Client: I have an antibody Fv designed against the HPr-rel-A system PqqD family peptide chaperone from Lamprocystis, possibly just one domain of it.

The target is: MKGTTPGGDRYLSPADTRVVATWGAESSVYCRRTGDTHLLSILPAELLAMLPPEPTDLETITTRMARSCAQPVTPEWTARIRSMLDELVRLELVDRLPE

The starting design is: VH: EVQLVESGGGLVQPGGSLRLSCAASGYTITDYNSHWVRQAPGKGLEWIGGIEAKKGETIFSPKFKGRFTISADTSKNTAYLQMNSLRAEDTAVYYCARSGIGPYFDYWGQGTLVTVSS VL: DIQMTQSPSSLSASVGDRVTITCRASSSSFLSLAHWYQQKPGKAPKLLIYSTVVLQSGVPSRFSGSRSGTDFTLTISSLQPEDFATYYCQQYDSSSSLFTFGQGTKVEIK

How does it sit?

Consultant: Every structure and every shift in binding here comes from calculation, not experiment. Numbering runs sequentially along each chain, and binder residues are labelled heavy or light. Heavy N33, H35, E52, E57 and I59 gather around target W23, on a loop whose G24 backbone hydrogen-bonds to light Y92 and S97. Heavy I101 lies against target V19, A45, L48 and A49. The light chain also covers the target's helices around I42, E46 and S68.

Client: What does light L33I do?

Consultant: It is predicted to impair binding. The leucine rests against target E46 and C69, while the isoleucine mutant cannot be placed reliably. Branching nearer the backbone may fit badly here, but that is a guess.

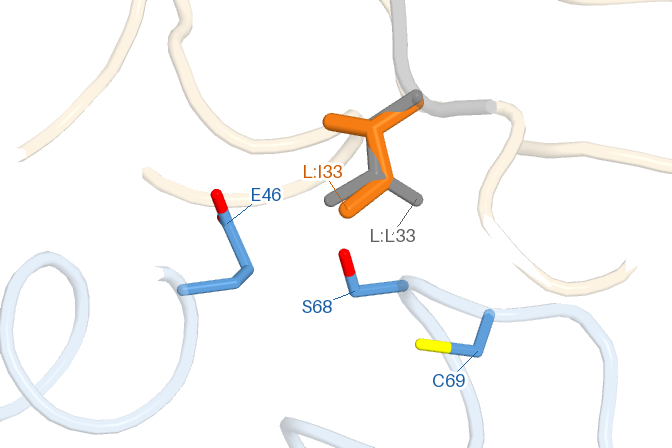
Light L33I near target E46, S68 and C69, with the old side chain gray, the new one orange and target residues blue. Dashes in these pictures mark polar contacts in a single prediction; the text goes by what most predictions agree on, which may be fewer bonds.

Client: And light S97A?

Consultant: Predicted binding is unchanged. Alanine gives up the serine's hydrogen bond to the target G24 backbone and only grazes that residue, so the bond seems dispensable. The starting design remains the running best.

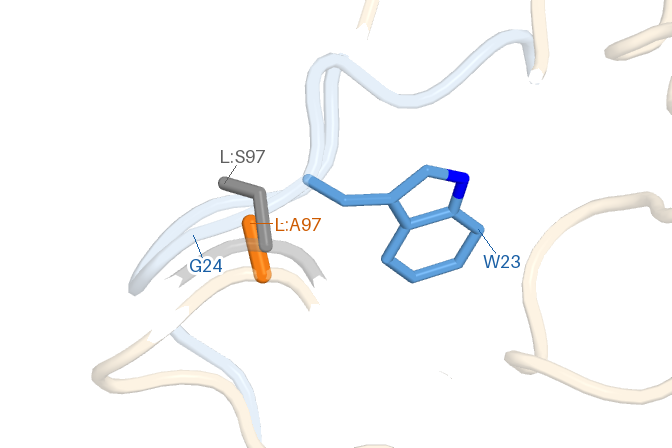
Light S97A beside target W23 and G24.

Client: What about heavy D31Q with heavy Y32R?

Consultant: That mutant is a poorer predicted binder. Heavy D31 forms salt bridges with target R18 and R32, and heavy Y32 brushes target V19 and V20. The mutant has no dependable placement. Removing a negative charge and adding a positive one near arginines could be the trouble, though neither swap is isolated.

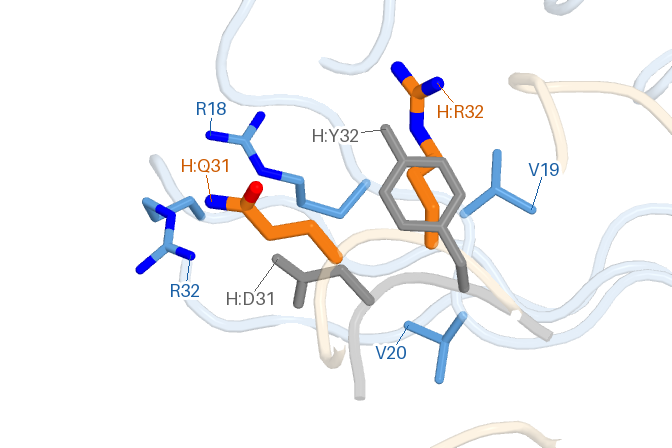
Heavy D31Q and Y32R with target R18, V19, V20 and R32.

Client: Light T52I together with light Y92W?

Consultant: The calculation strongly disfavors them. Originally light T52 sits against target S68, and light Y92 bonds to the target G24 backbone. Both swaps remove a hydroxyl and add bulk, but with the mutant's position uncertain, the contacts cannot assign blame.

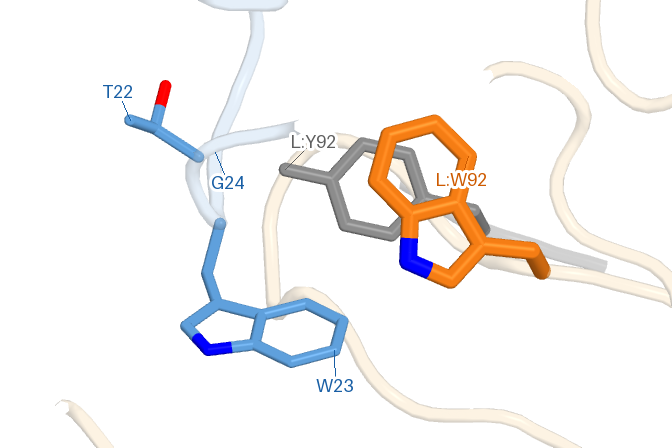
Light Y92W near target T22, W23 and G24.

Client: How does heavy E57Y fare?

Consultant: It is predicted to be harmless, without being helpful. Glutamate leans on target W23, whereas tyrosine scarcely reaches it. An aromatic ring offers little unless it meets a partner, and the swap is not kept.

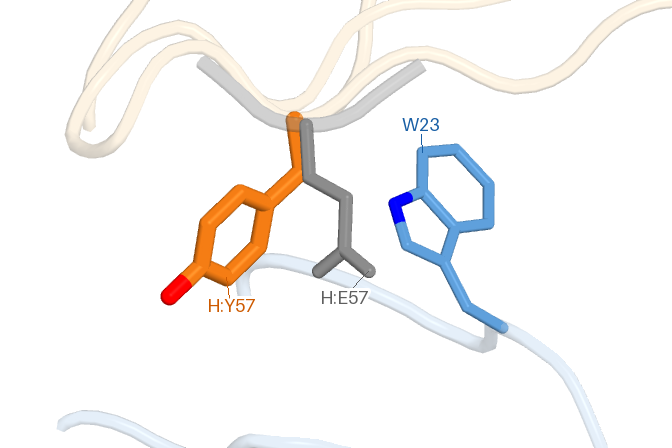
Heavy E57Y beside target W23.

Client: What happens with heavy P103R?

Consultant: Predicted binding is greatly improved, and this becomes the running best. Proline only skims target E46. Arginine lies against target A21 and hydrogen-bonds to target S27 and the backbone of T22 and E26. Its long reach and multiple donors probably suit the loop's exposed oxygens. Heavy E57 also gains a backbone bond to target W23, although light S51 loses its bond to target E46.

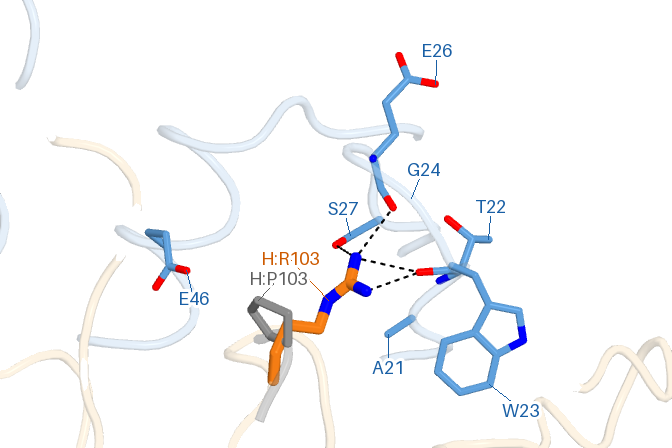
Heavy P103R with target A21, T22, E26, S27 and E46.

Client: On that design, what about light Y92D with light F99W?

Consultant: The pair is predicted to be very harmful. In the running best, light Y92 bonds to the target G24 backbone and light F99 presses on target W23. No trustworthy arrangement emerges for the mutant. Aspartate may be too short, or tryptophan too large.

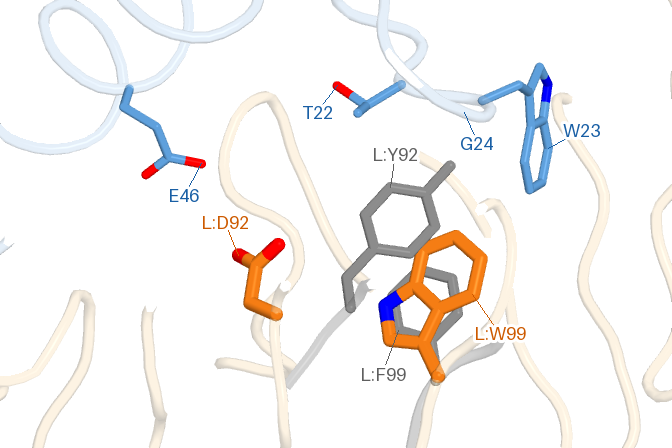
Light Y92D and F99W near target T22, W23 and G24.

Client: And the framework swap light Y50L?

Consultant: The calculation is indifferent to it. Tyrosine hardly meets target A49 and M50. Leucine settles against M50, and heavy Y104 gains a bond to the target A49 backbone, but light V54 leaves M50. That looks like an even trade, and the running best stands.

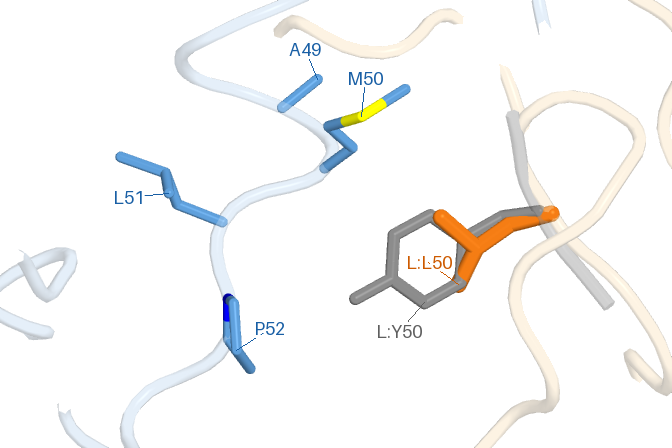
Light Y50L beside target A49 and M50.

Client: Light L31A with light L33P?

Consultant: This is a better predicted binder, and both swaps carry forward. Alanine largely gives up the leucine's contact with target I42 and L43. Proline stays against target E46 but releases S68 and C69. Meanwhile light F30 meets target L43, light S51 meets target M50, and light T52 bonds to target S68, while light V54 loses its contacts. Smaller side chains and a stiffer loop may let the neighbors reseat, but the credit cannot be divided.

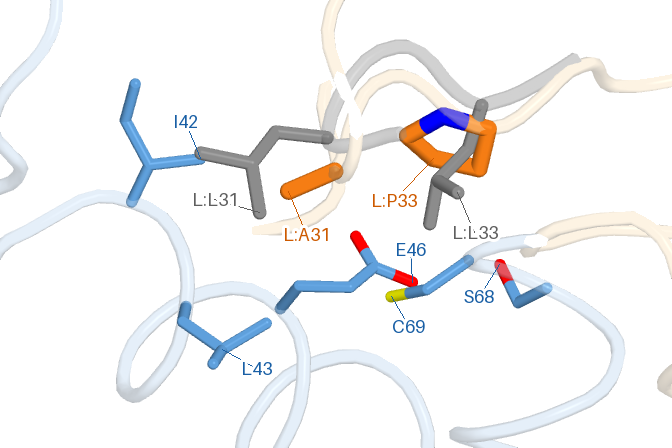
Light L31A and L33P with target I42, L43, E46, S68 and C69.

Client: What does heavy I101Y do?

Consultant: Predicted binding is sharply reduced. Isoleucine nestles among target S27, A45, L48 and A49, and the tyrosine mutant has no convincing fit. This mostly nonpolar patch probably lacks room for a long, hydroxyl-tipped ring.

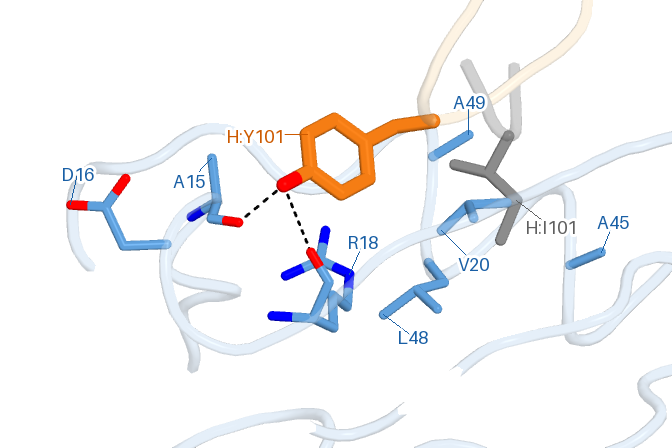
Heavy I101Y near target V20, A45, L48 and A49.

Client: And heavy G50E?

Consultant: It is predicted to impair binding severely. Glycine is just within reach of target W23, while glutamate grazes target T22 instead. Heavy N33, H35 and E57 all lose contacts with W23, and new bonds to target T22 and G24 do not compensate. The added charged side chain seems to crowd the tryptophan out of place.

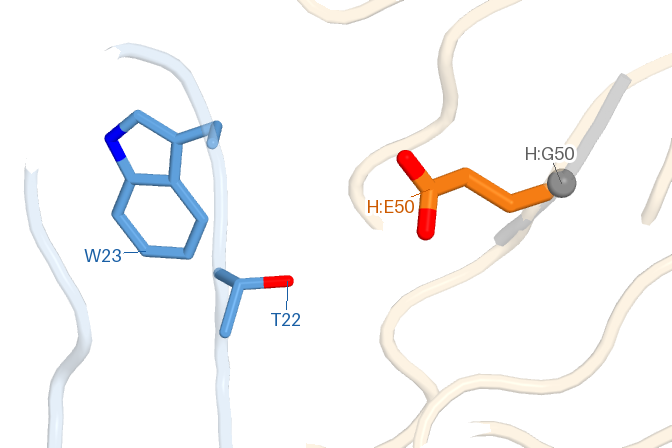
Heavy G50E beside target T22 and W23.

Client: How about heavy H35R with heavy Y104H?

Consultant: That is a much poorer predicted binder. Arginine still touches target W23, as the histidine does, but heavy N33 and E57 lose their contacts there. At heavy 104, faint contact with target A49 disappears, and light T52's bond to target S68 goes too. A disturbed seat for W23 is plausible, though either swap could be responsible.

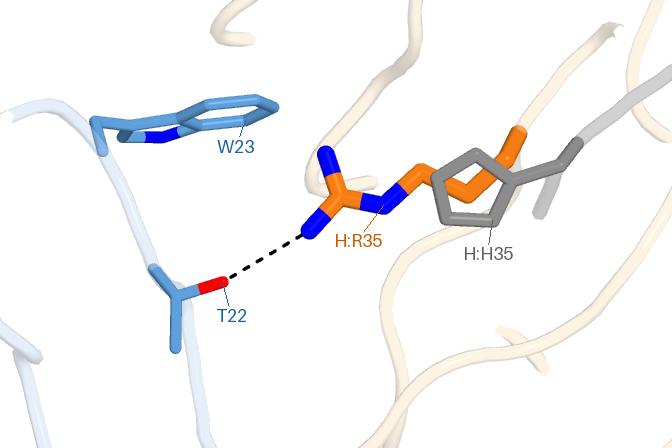
Heavy H35R beside target T22 and W23.

Client: Heavy E52R with light F99S?

Consultant: Predicted binding stays about level, so neither is kept. Arginine retains the glutamate's contact with target W23 and adds packing and a hydrogen bond at the target A21 backbone. Serine abandons the phenylalanine's contact with W23. Gains and losses may cancel.

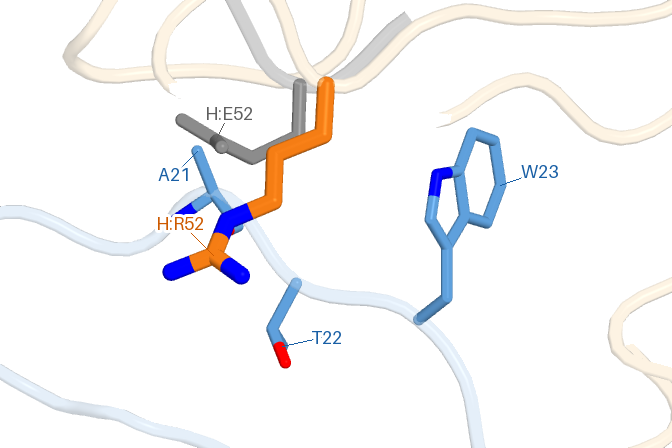
Heavy E52R with target A21, T22 and W23.

Client: What about heavy E52M with light S94Y?

Consultant: The calculation favors this mutant, which becomes the running best. Where glutamate meets only target W23, methionine lies along A21, T22 and W23. Where serine meets only target A25, tyrosine also reaches I42 and E46, hydrogen-bonding to E46. It thus links the target's loop and helix, which may help, though neither swap is tested alone. Heavy R103 and Y104 also gain bonds to the backbone of target G24 and A49, respectively.

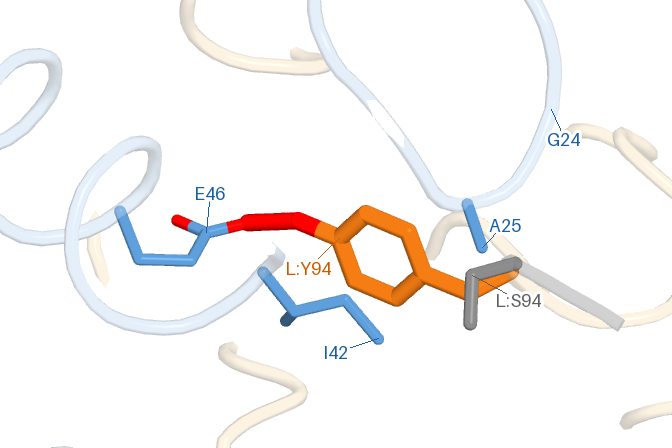
Light S94Y with target A25, I42 and E46.

Client: Heavy G50L with light Y92V?

Consultant: Together they are predicted to be harmful. Neither new residue holds the target steadily, so light 92's bond to target G24 is gone. Heavy N33, H35 and E57 lose their contacts with target W23, just as with heavy G50E. That repetition suggests crowding at heavy 50, although the valine may contribute.

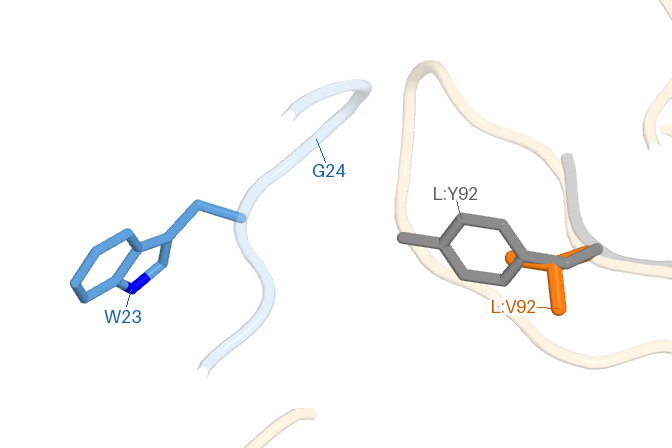
Light Y92V beside target W23 and G24.

Client: And heavy M52G with light Y92F?

Consultant: Predicted binding is essentially unchanged, and the running best stays. Glycine gives up nearly all the methionine's contact with target A21, T22 and W23. Phenylalanine rests on target G24 without the tyrosine's hydrogen bond. Light S97 also loses its bond there, and light F99 leaves target W23. Unless the swaps offset each other, neither the methionine nor that tyrosine hydroxyl is essential.

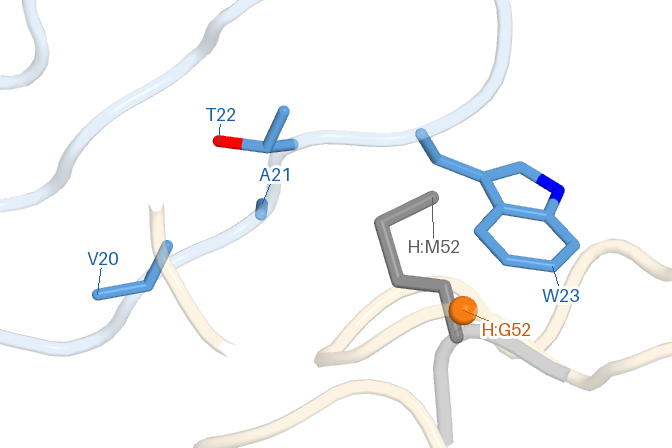
Heavy M52G near target A21, T22 and W23.

Client: What does light V53E do?

Consultant: It is predicted to be neutral and is not adopted. Valine lies against target R64 and R67. Glutamate keeps the R64 contact and forms a salt bridge with R67, but light S51 loses its backbone bond to target S68. Salt bridges exposed to water often add little, which may apply here.

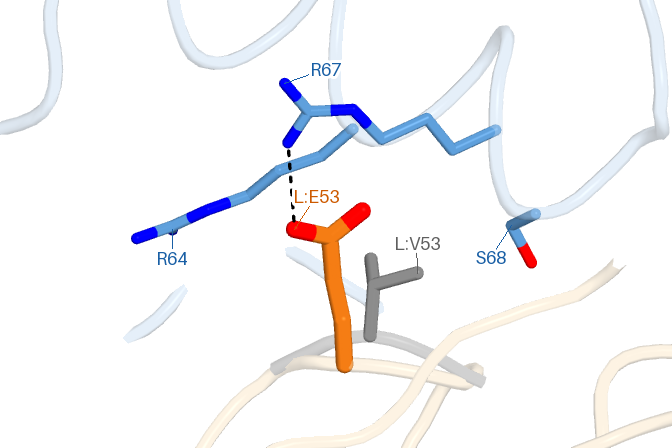
Light V53E with target R64, R67 and S68.

Client: Heavy R103K with light P33K?

Consultant: Predicted binding is heavily reduced. Heavy R103 bonds to target S27 and the G24 backbone, whereas lysine bonds only to the target T22 backbone. Light K33 touches target S68 as well as the proline's partner E46, yet light S51 and T52 lose their bonds to S68. Positive charge alone may not replace arginine's spread of donors, but the light swap could matter as much.

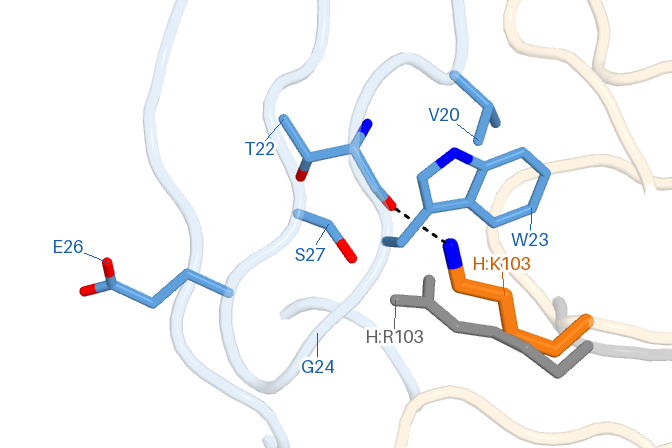
Heavy R103K with target T22, G24 and S27.

Client: Which design is best overall?

Consultant: The one combining heavy E52M and P103R with light L31A, L33P and S94Y. It is a far better predicted binder than the start, and its interface is modelled with confidence.

Its sequence is: VH: EVQLVESGGGLVQPGGSLRLSCAASGYTITDYNSHWVRQAPGKGLEWIGGIMAKKGETIFSPKFKGRFTISADTSKNTAYLQMNSLRAEDTAVYYCARSGIGRYFDYWGQGTLVTVSS VL: DIQMTQSPSSLSASVGDRVTITCRASSSSFASPAHWYQQKPGKAPKLLIYSTVVLQSGVPSRFSGSRSGTDFTLTISSLQPEDFATYYCQQYDYSSSLFTFGQGTKVEIK

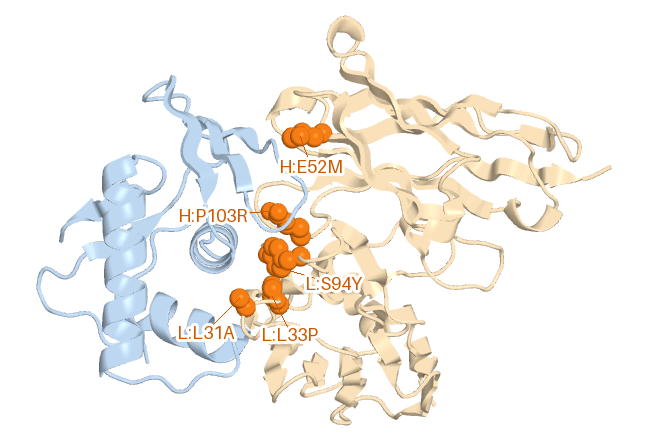
The whole final complex, with the target pale blue, the binder pale orange and side chains that differ from the start as orange spheres.

Client: So what does this target want?

Consultant: The predictions favor arginine at heavy 103, donating hydrogen bonds to the target's loop and S27, which is the clearest single gain. They favor a compact nonpolar residue at heavy 101, against target A45, L48 and A49. Target W23 appears to need an uncrowded seat, with glycine at heavy 50 and heavy N33 and H35 alongside. On evidence from pairs only, they favor small residues at light 31 and 33, a tyrosine at light 94 reaching target E46, and an acid at heavy 31 near target R32.

Light 50, 53 and 97 and heavy 52 and 57 look tolerant, and extra contacts there do not ensure better predicted binding. The calculations argue against isoleucine at light 33, tyrosine at heavy 101, added bulk at heavy 50 and, more tentatively, anything that loosens the light chain's hydrogen bonds to target S68.